# Swaps in a minibinder against a GCN5 family acetyltransferase

The target is a GCN5 family acetyltransferase.

Target sequence: MPNIELRTAGSRDIVRCAELLGELFSQEHEFIPDPQAQKRGLELVVDHPETGRVFVCVIDGKVEGMVMLLFTVSTFLGRKVALLEDMIVDPSWRARGIGTLLLRHAVSFAESEGFGRITLLTDRDNSAAQEFYQRAGFLFSSMRVMRKPVEVL

Starting binder sequence: NDEELRELAREYSRLVTEFTRLAREKGKEPTPEERETINTLKALIYEDDDEDEEERMERVKRTIREAIEKLRKYIEELKR

This is the structural model for those sequences.
Amino acid sequence: MPNIELRTAGSRDIVRCAELLGELFSQEHEFIPDPQAQKRGLELVVDHPETGRVFVCVIDGKVEGMVMLLFTVSTFLGRKVALLEDMIVDPSWRARGIGTLLLRHAVSFAESEGFGRITLLTDRDNSAAQEFYQRAGFLFSSMRVMRKPVEVL
Amino acid sequence: NDEELRELAREYSRLVTEFTRLAREKGKEPTPEERETINTLKALIYEDDDEDEEERMERVKRTIREAIEKLRKYIEELKR
Repeated sequence: MPNIELRTAGSRDIVRCAELLGELFSQEHEFIPDPQAQKRGLELVVDHPETGRVFVCVIDGKVEGMVMLLFTVSTFLGRKVALLEDMIVDPSWRARGIGTLLLRHAVSFAESEGFGRITLLTDRDNSAAQEFYQRAGFLFSSMRVMRKPVEVL
Repeated sequence: NDEELRELAREYSRLVTEFTRLAREKGKEPTPEERETINTLKALIYEDDDEDEEERMERVKRTIREAIEKLRKYIEELKR
């Protein structure tokens, strides 16, 4: 029986988490992911726990899954709220309920810290993800997502 | 642990990247069926552990093999 642990990521986990992100982004982007950008992004969160939290699923001593919460504020709720990002599991460990373990851990954290809401974006054609989050109590929003690229100076 | 699964996942990922690039070059949006195939491996993240491990592993491998075959056909169609 594998030994499974859910915990907050530390600096020692950044390289492995970047590997997992590389797989995720290669399926979602037209360009090959830049591993250094993934590492920098992970450092921005892992090294600054006020900005967010990365949770990892460790199986037999190796990180095999992750999920990220990024923190912000809802002035309507008067509370911290979180954006859930980067749910990924190593392909060799998929279809084994690890996504459920990661989500439960992230939700439990948010509840214990007094967060008022978790928001996520998921692919409109990924019905498995949509059904998964709905079973966990997520509701579709009537709002539309809009993005404007900003030039990096 | 499973070298065959890793090889299947690598091939699937390579084909998703190739399909996405070609579709963009041709100015074509993926169809709903093609999008479902592109999401095959990612969708497995959200499945619960409700089978015997050997049965699950064989189903996962079969699912990926089927997606690979579909992606190869989609790519051939785009090249025509």

Nothing here is measured in a lab: every structure and effect is a computational prediction.

## Round 1: L5E+R35Y+L41I

The binder is changed by L5E+R35Y+L41I, and predicted binding is severely impaired. In the parent sequence, Leu5 rests on target Pro91 and Ser92, Arg35 forms a salt bridge with target Asp125, and Leu41 lies against target Arg94. Charging a packing site and removing a salt bridge could both hurt, but the variant has no reliable placement to inspect. The swaps are dropped.

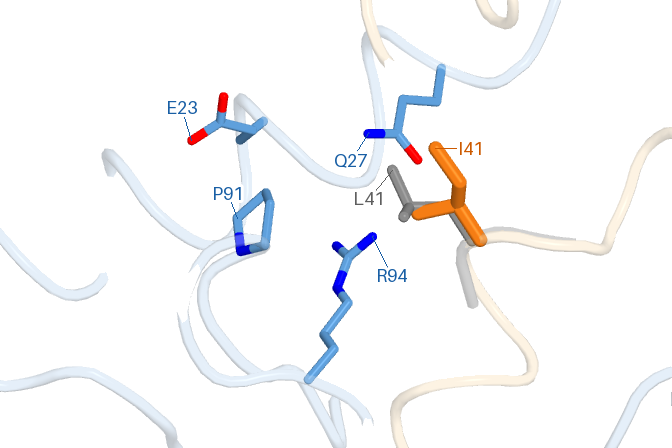
L41I beside target Glu23, Gln27, Pro91 and Arg94, with the old side chain gray, the new one orange and target residues blue. Here and below, any dashes link polar atoms that lie close in one sampled model; the text goes by what most predictions agree on, which may be fewer bonds.

## Round 2: R35W+L41Y+A43I+L44E

The takeaway for R35W+L41Y+A43I+L44E is that predicted binding deteriorates sharply. Binder Ala43 only grazes the target, but Leu44 sits against target Arg94 and shares a backbone hydrogen bond with target Ala95. Glutamate might seem a natural partner for that arginine, yet this combination, which also removes binder Arg35, yields no convincing complex. The parent sequence stays.

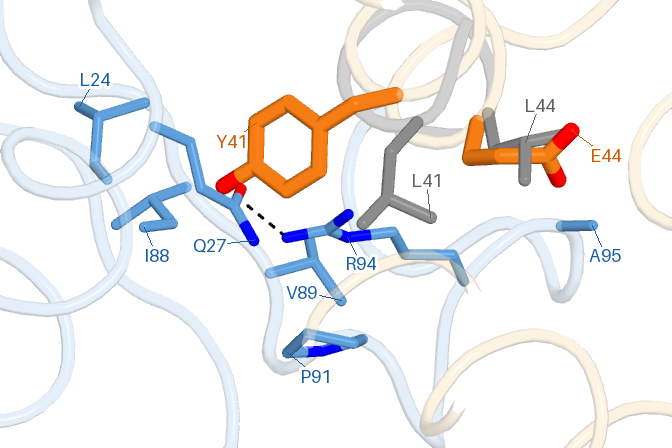
L41Y+L44E near target Gln27, Pro91, Arg94 and Ala95.

## Round 3: R35Y+L41Y+E47R+D48Q

In the R35Y+L41Y+E47R+D48Q variant, modelled recognition of the target is far poorer. In the parent's loop, Glu47 makes a backbone hydrogen bond with target Gly97, and Asp48 bonds to target Thr100. The new contacts are uncertain. Every round so far alters binder positions 35 and 41, so the loop swaps cannot be singled out. None is kept.

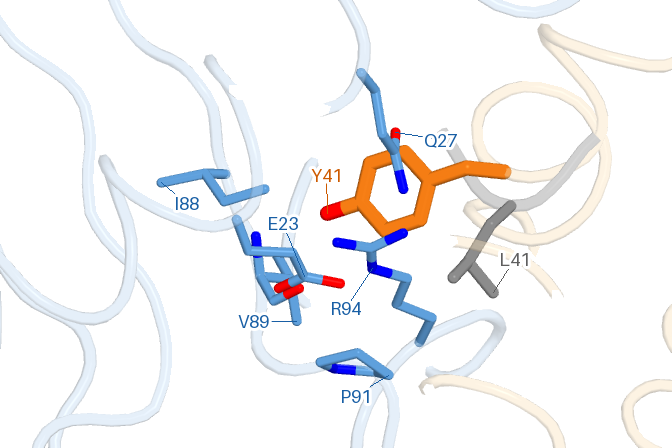
L41Y, overlaid on the parent's pose, near target Glu23, Gln27, Pro91 and Arg94.

## Round 4: L5V+S13N+M57L

The L5V+S13N+M57L variant is predicted to bind more strongly. The smaller, still nonpolar Val5 keeps contact with target Pro91 and Ser92. Asn13 retains serine's hydrogen bond to target Gln27 and adds packing there, while Leu57, like methionine, only brushes target Ser92. Binder Arg56 gains a bond to that serine's backbone. A closer fit along the first helix may contribute, and this becomes the parent sequence.

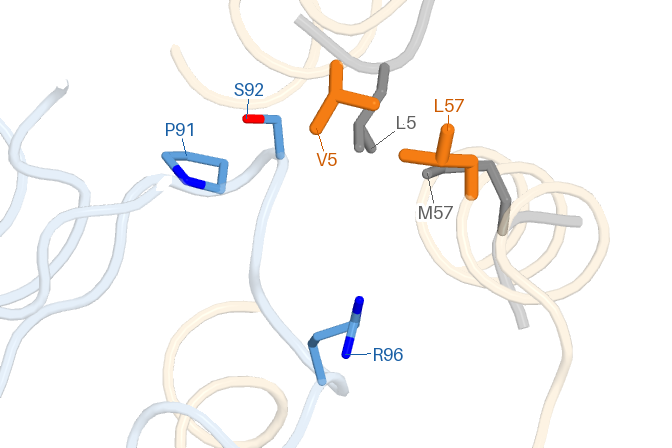
L5V+M57L with target Pro91, Ser92 and Arg96.

## Round 5: D2R+I45Q+R56V

According to the prediction, D2R+I45Q+R56V makes the binder better at holding the target. Where binder Ile45 offers only packing, Gln45 hydrogen-bonds to the backbone of target Met87 and Val89, suggesting that this site has polar groups for an amide to satisfy. Arg2 keeps aspartate's contact with target Ser92, bonds to its backbone and reaches target Trp93.

Val56 gives up arginine's hydrogen bonds but removes a positive charge beside target Arg96, although Arg2 introduces another. Binder Asn13 and Thr17 also lose hydrogen bonds. All three swaps carry forward, their separate contributions unknown.

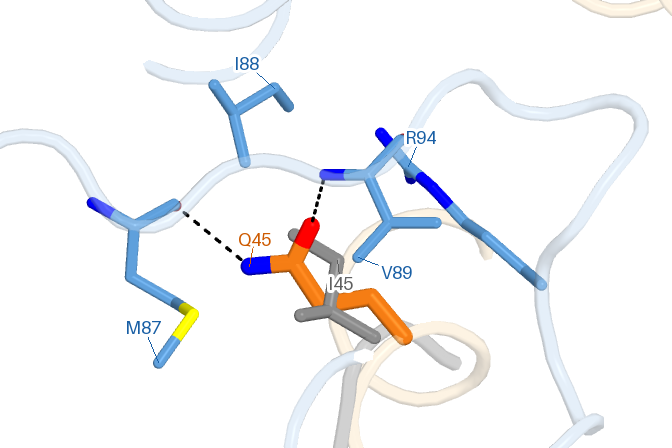
I45Q among target Met87, Ile88, Val89 and Arg94.

## Round 6: R6K+L41I+D49H

The binder receives R6K+L41I+D49H, and what follows is weaker predicted binding. Binder Arg6 forms salt bridges with target Glu64 and Asp90 and a hydrogen bond with target Ser92. Lys6 loses these while remaining near the positive target Lys62, perhaps because one amine cannot span as many partners as arginine's broad tip. Ile41 also loses packing on target Arg94, while His49 adds some on target Ala95. The set is discarded.

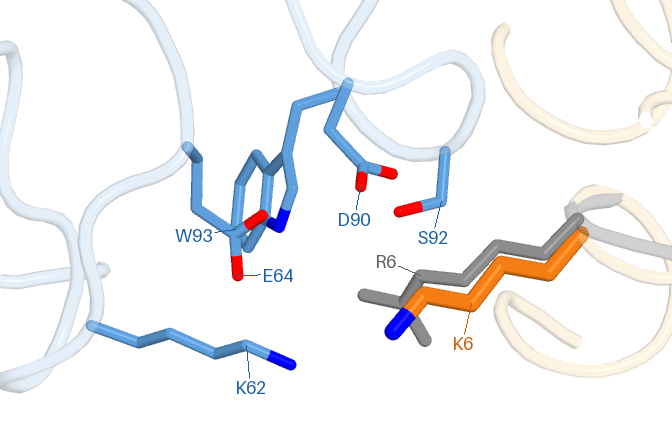
R6K near target Lys62, Glu64, Asp90 and Ser92.

## Round 7: A9Q+V56W

For A9Q+V56W, the takeaway is a steep fall in computed binding. Binder Ala9 sits against target Pro91, and binder Val56 against target Arg96. Both replacements are much larger, so crowding is plausible, though no dependable complex emerges to show it. The parent sequence stands.

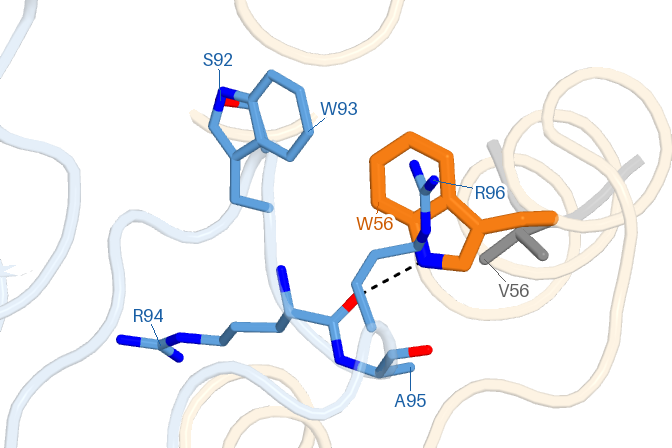
V56W beside the target stretch from Ser92 to Arg96.

## Round 8: V16I+K42M

In the V16I+K42M variant, predicted recognition is better. Binder Lys42 has salt bridges to target Glu28 and Asp123. Met42 gives them up, keeps contact with target Gln27 and reaches target Leu24. Nonpolar packing may be worth more here than charge pairs, which must shed water to form. Binder position 16 stays marginal, and Leu41 gains contact with target Gln27. Both swaps are kept.

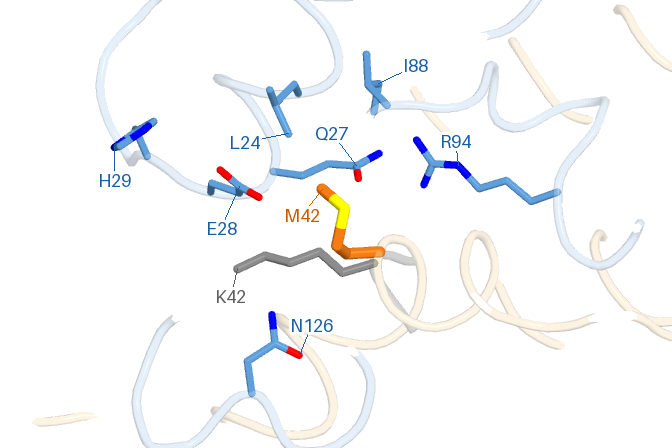
K42M near target Leu24, Gln27, Glu28 and Arg94.

## Round 9: T20N+L41R+E53D+I64E

The T20N+L41R+E53D+I64E variant is expected to bind more strongly. Arg41 trades leucine's contacts for a salt bridge with target Glu23, despite the nearby target Arg94. Two marginal binder positions engage: Asn20 bonds to the backbone of target Ser26, and Asp53 pairs with target Arg96. Glu64 only skims target Arg94. Binder Arg35 also gains a bridge to target Asp123. The added polar pairings may together explain the gain, and this is the new parent sequence.

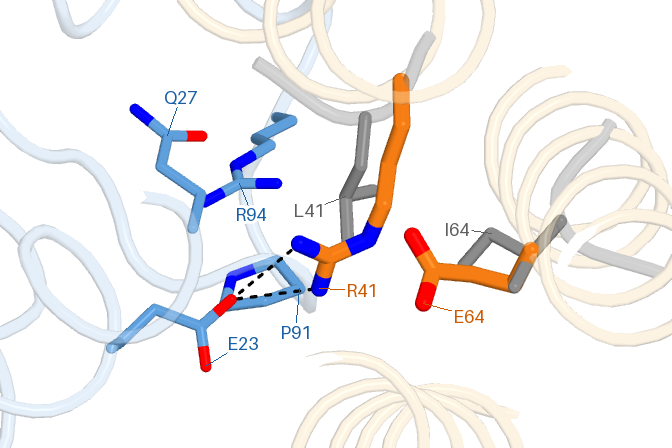
L41R+I64E with target Glu23, Gln27, Pro91 and Arg94.

## Round 10: N13H+R24K+R35P

By the prediction, N13H+R24K+R35P leaves the binder far worse at holding the target. In the parent, Asn13 bonds to target Glu23, Arg24 to the backbone of target His29 and Phe31, and Arg35 to target Asp123 and Asp125. Proline cannot pair with those acids and may distort the binder's second helix, but the variant cannot be placed reliably. It is set aside.

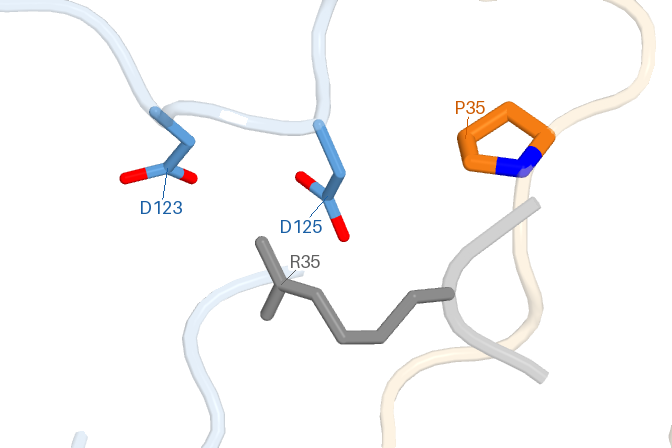
R35P, overlaid on the parent's pose, by target Asp123 and Asp125.

## Round 11: R35T+Q45D

The binder is altered by R35T+Q45D, and a large predicted impairment follows. With no trustworthy complex, the reasons are inferred. Thr35 lacks the charge to pair with target Asp123 and Asp125. Asp45 is shorter than glutamine, and its side chain cannot donate hydrogen bonds to the target backbone at Met87 or Val89. Neither swap is retained.

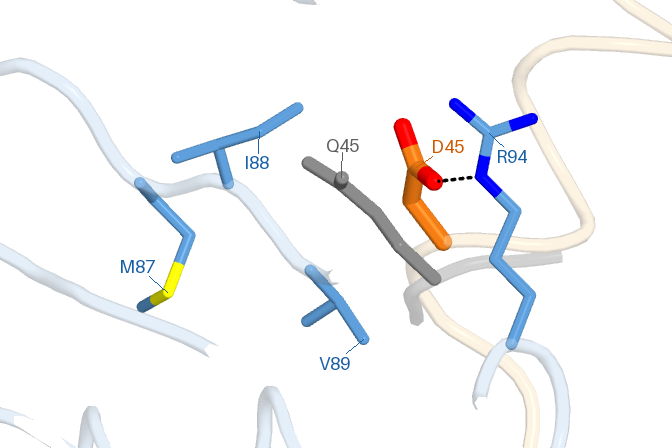
Q45D among target Met87, Ile88, Val89 and Arg94.

## Round 12: V5A+L44M+D48S

The upshot of V5A+L44M+D48S is that modelled binding deteriorates greatly. Ala5 keeps target Ser92 but loses Pro91, and Ser48 only grazes target Arg96 and Gly97, where aspartate packs. Met44 preserves leucine's contacts. Shortening two side chains may loosen the fit, though these modest changes do not fully explain so large a drop. The parent sequence is unchanged.

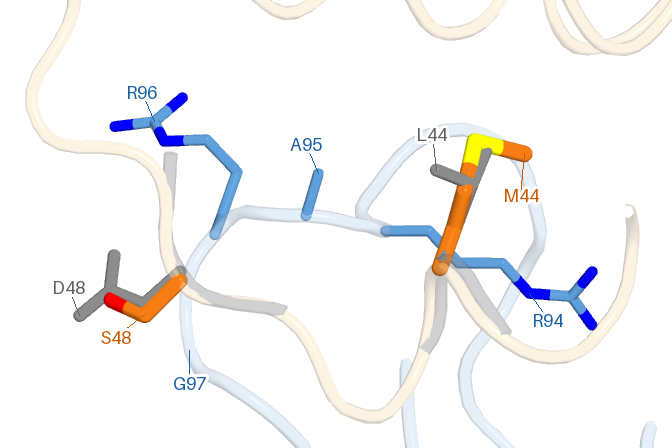
L44M+D48S along target Arg94, Ala95, Arg96 and Gly97.

## Round 13: R2K+R41K+Y46F

In the R2K+R41K+Y46F variant, computed recognition is far poorer. The parent's Arg2 engages target Ser92 and Trp93, its Arg41 pairs with target Glu23, and its Tyr46 lies on target Ala128, Ala129 and Phe132. The charges and the ring survive, yet no credible complex forms. Arginine's shape or tyrosine's hydroxyl may matter, but the contacts do not settle which. The swaps are dropped.

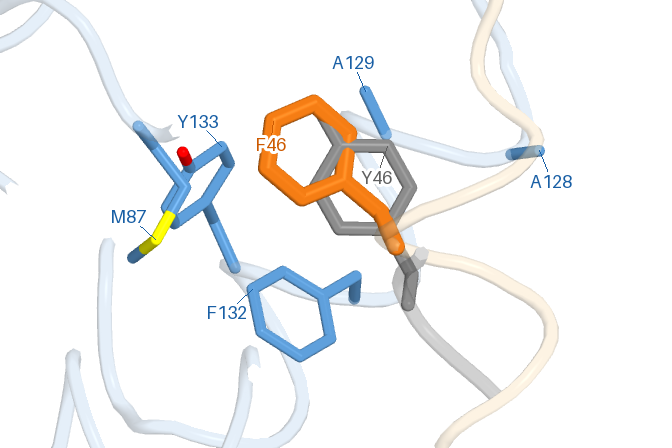
Y46F near target Ala128, Ala129, Phe132 and Tyr133.

## Round 14: R2A+R6Q+D48N

The R2A+R6Q+D48N variant is predicted to bind much less strongly. Its placement is uncertain, but Ala2 presumably cannot replace arginine's reach to target Ser92 and Trp93, and neutral Gln6 cannot form the salt bridge to target Glu64. Asn48 also removes a negative charge beside target Arg96. The parent sequence stays.

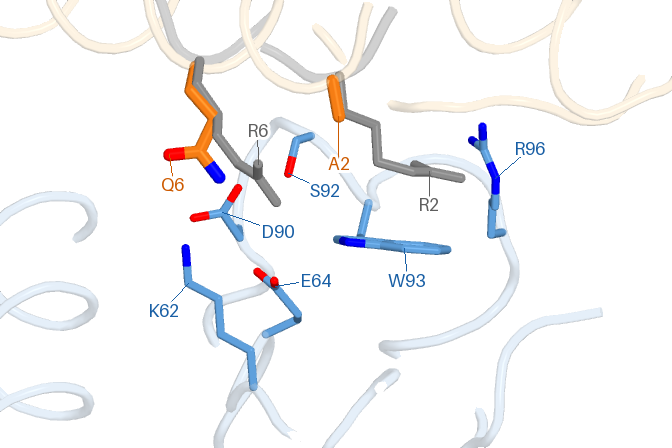
R2A+R6Q, overlaid on the parent's pose, near target Glu64, Asp90, Ser92 and Trp93.

## Round 15: I16V+R41L+V56R

According to the prediction, I16V+R41L+V56R makes the binder far worse at holding the target. All three swaps restore starting residues. Leu41 loses the bridge to target Glu23, Val16 shifts from target Ser26 to Gln27, and binder Asn20 and Asn39 lose bonds to the target backbone. Arg56 regains backbone bonds to target Ser92 and Arg94 but brings positive charge back beside target Arg96. The losses apparently outweigh the gains, and the set is rejected.

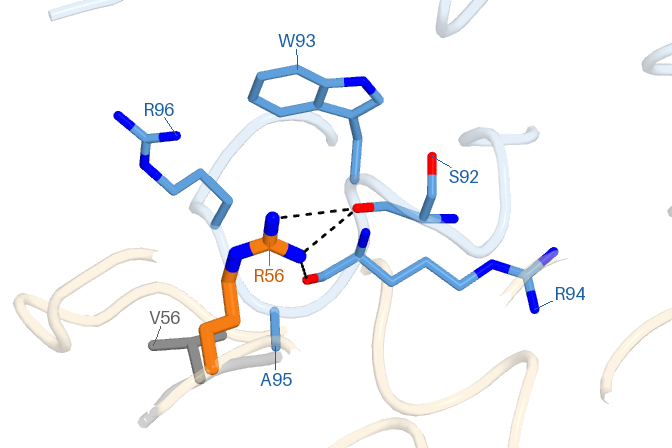
V56R beside target Ser92, Arg94, Ala95 and Arg96.

## Round 16: R2Q+E29Q+R35G+D53V

The binder is changed by R2Q+E29Q+R35G+D53V, and predicted binding suffers heavily. Binder Glu29 hardly meets the target, whereas Arg2 engages target Ser92 and Trp93. Gly35 cannot keep the salt bridges to target Asp123 and Asp125, nor Val53 the one to target Arg96. These are plausible causes, though no reliable complex confirms them. The swaps are not kept.

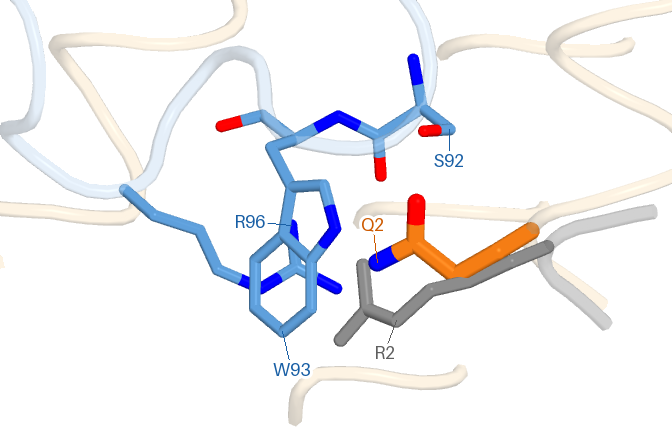
R2Q, overlaid on the parent's pose, near target Ser92, Trp93 and Arg96.

## What this target wants from a binder

The best design comes from round 9 and is predicted to bind far better than the start. It carries D2R+L5V+S13N+V16I+T20N+L41R+K42M+I45Q+E53D+R56V+M57L+I64E.

Final sequence: NREEVRELAREYNRLITEFNRLAREKGKEPTPEERETINTRMALQYEDDDEDDEEVLERVKRTEREAIEKLRKYIEELKR

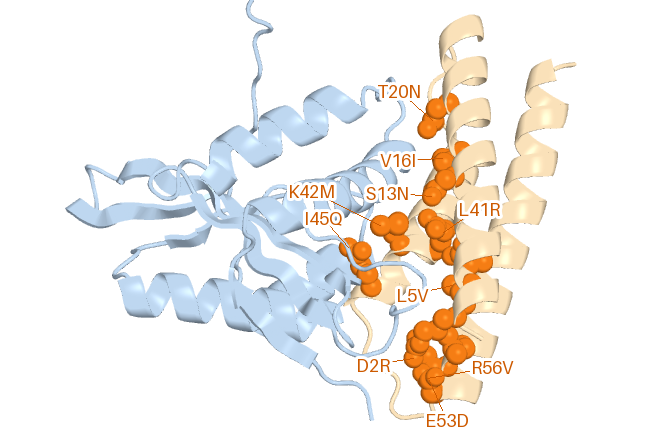
The final complex, with the target pale blue, the binder pale orange and side chains that differ from the start as orange spheres.

No swap is tested alone, so each preference is an inference. Along the target stretch from Met87 to Gly97, the predictions favor compact nonpolar binder residues (Val5, Ala9, Val56) and side chains that hydrogen-bond to the target backbone (Arg2, Gln45). Binder Leu44, Glu47 and Asp49 add backbone-to-backbone bonds, with Asp48 packing alongside.

From target Glu23 to Phe31, they favor packing by binder Ile16 and Met42 and hydrogen bonds from Asn13, Asn20 and Arg24. The binder's aromatic Tyr46 covers the target helix around Phe132. Favored charge pairs join binder Arg6 to target Glu64, Arg35 to target Asp123 and Asp125, Arg41 to target Glu23, and Asp53 to target Arg96.

The predictions disfavor combinations that replace the binder's interface arginines, even with lysine, and every variant lacking Arg35 fares far worse. They also argue against enlarging binder positions 9 and 56 together, shrinking Val5 and Asp48 together, or putting aspartate in place of Gln45.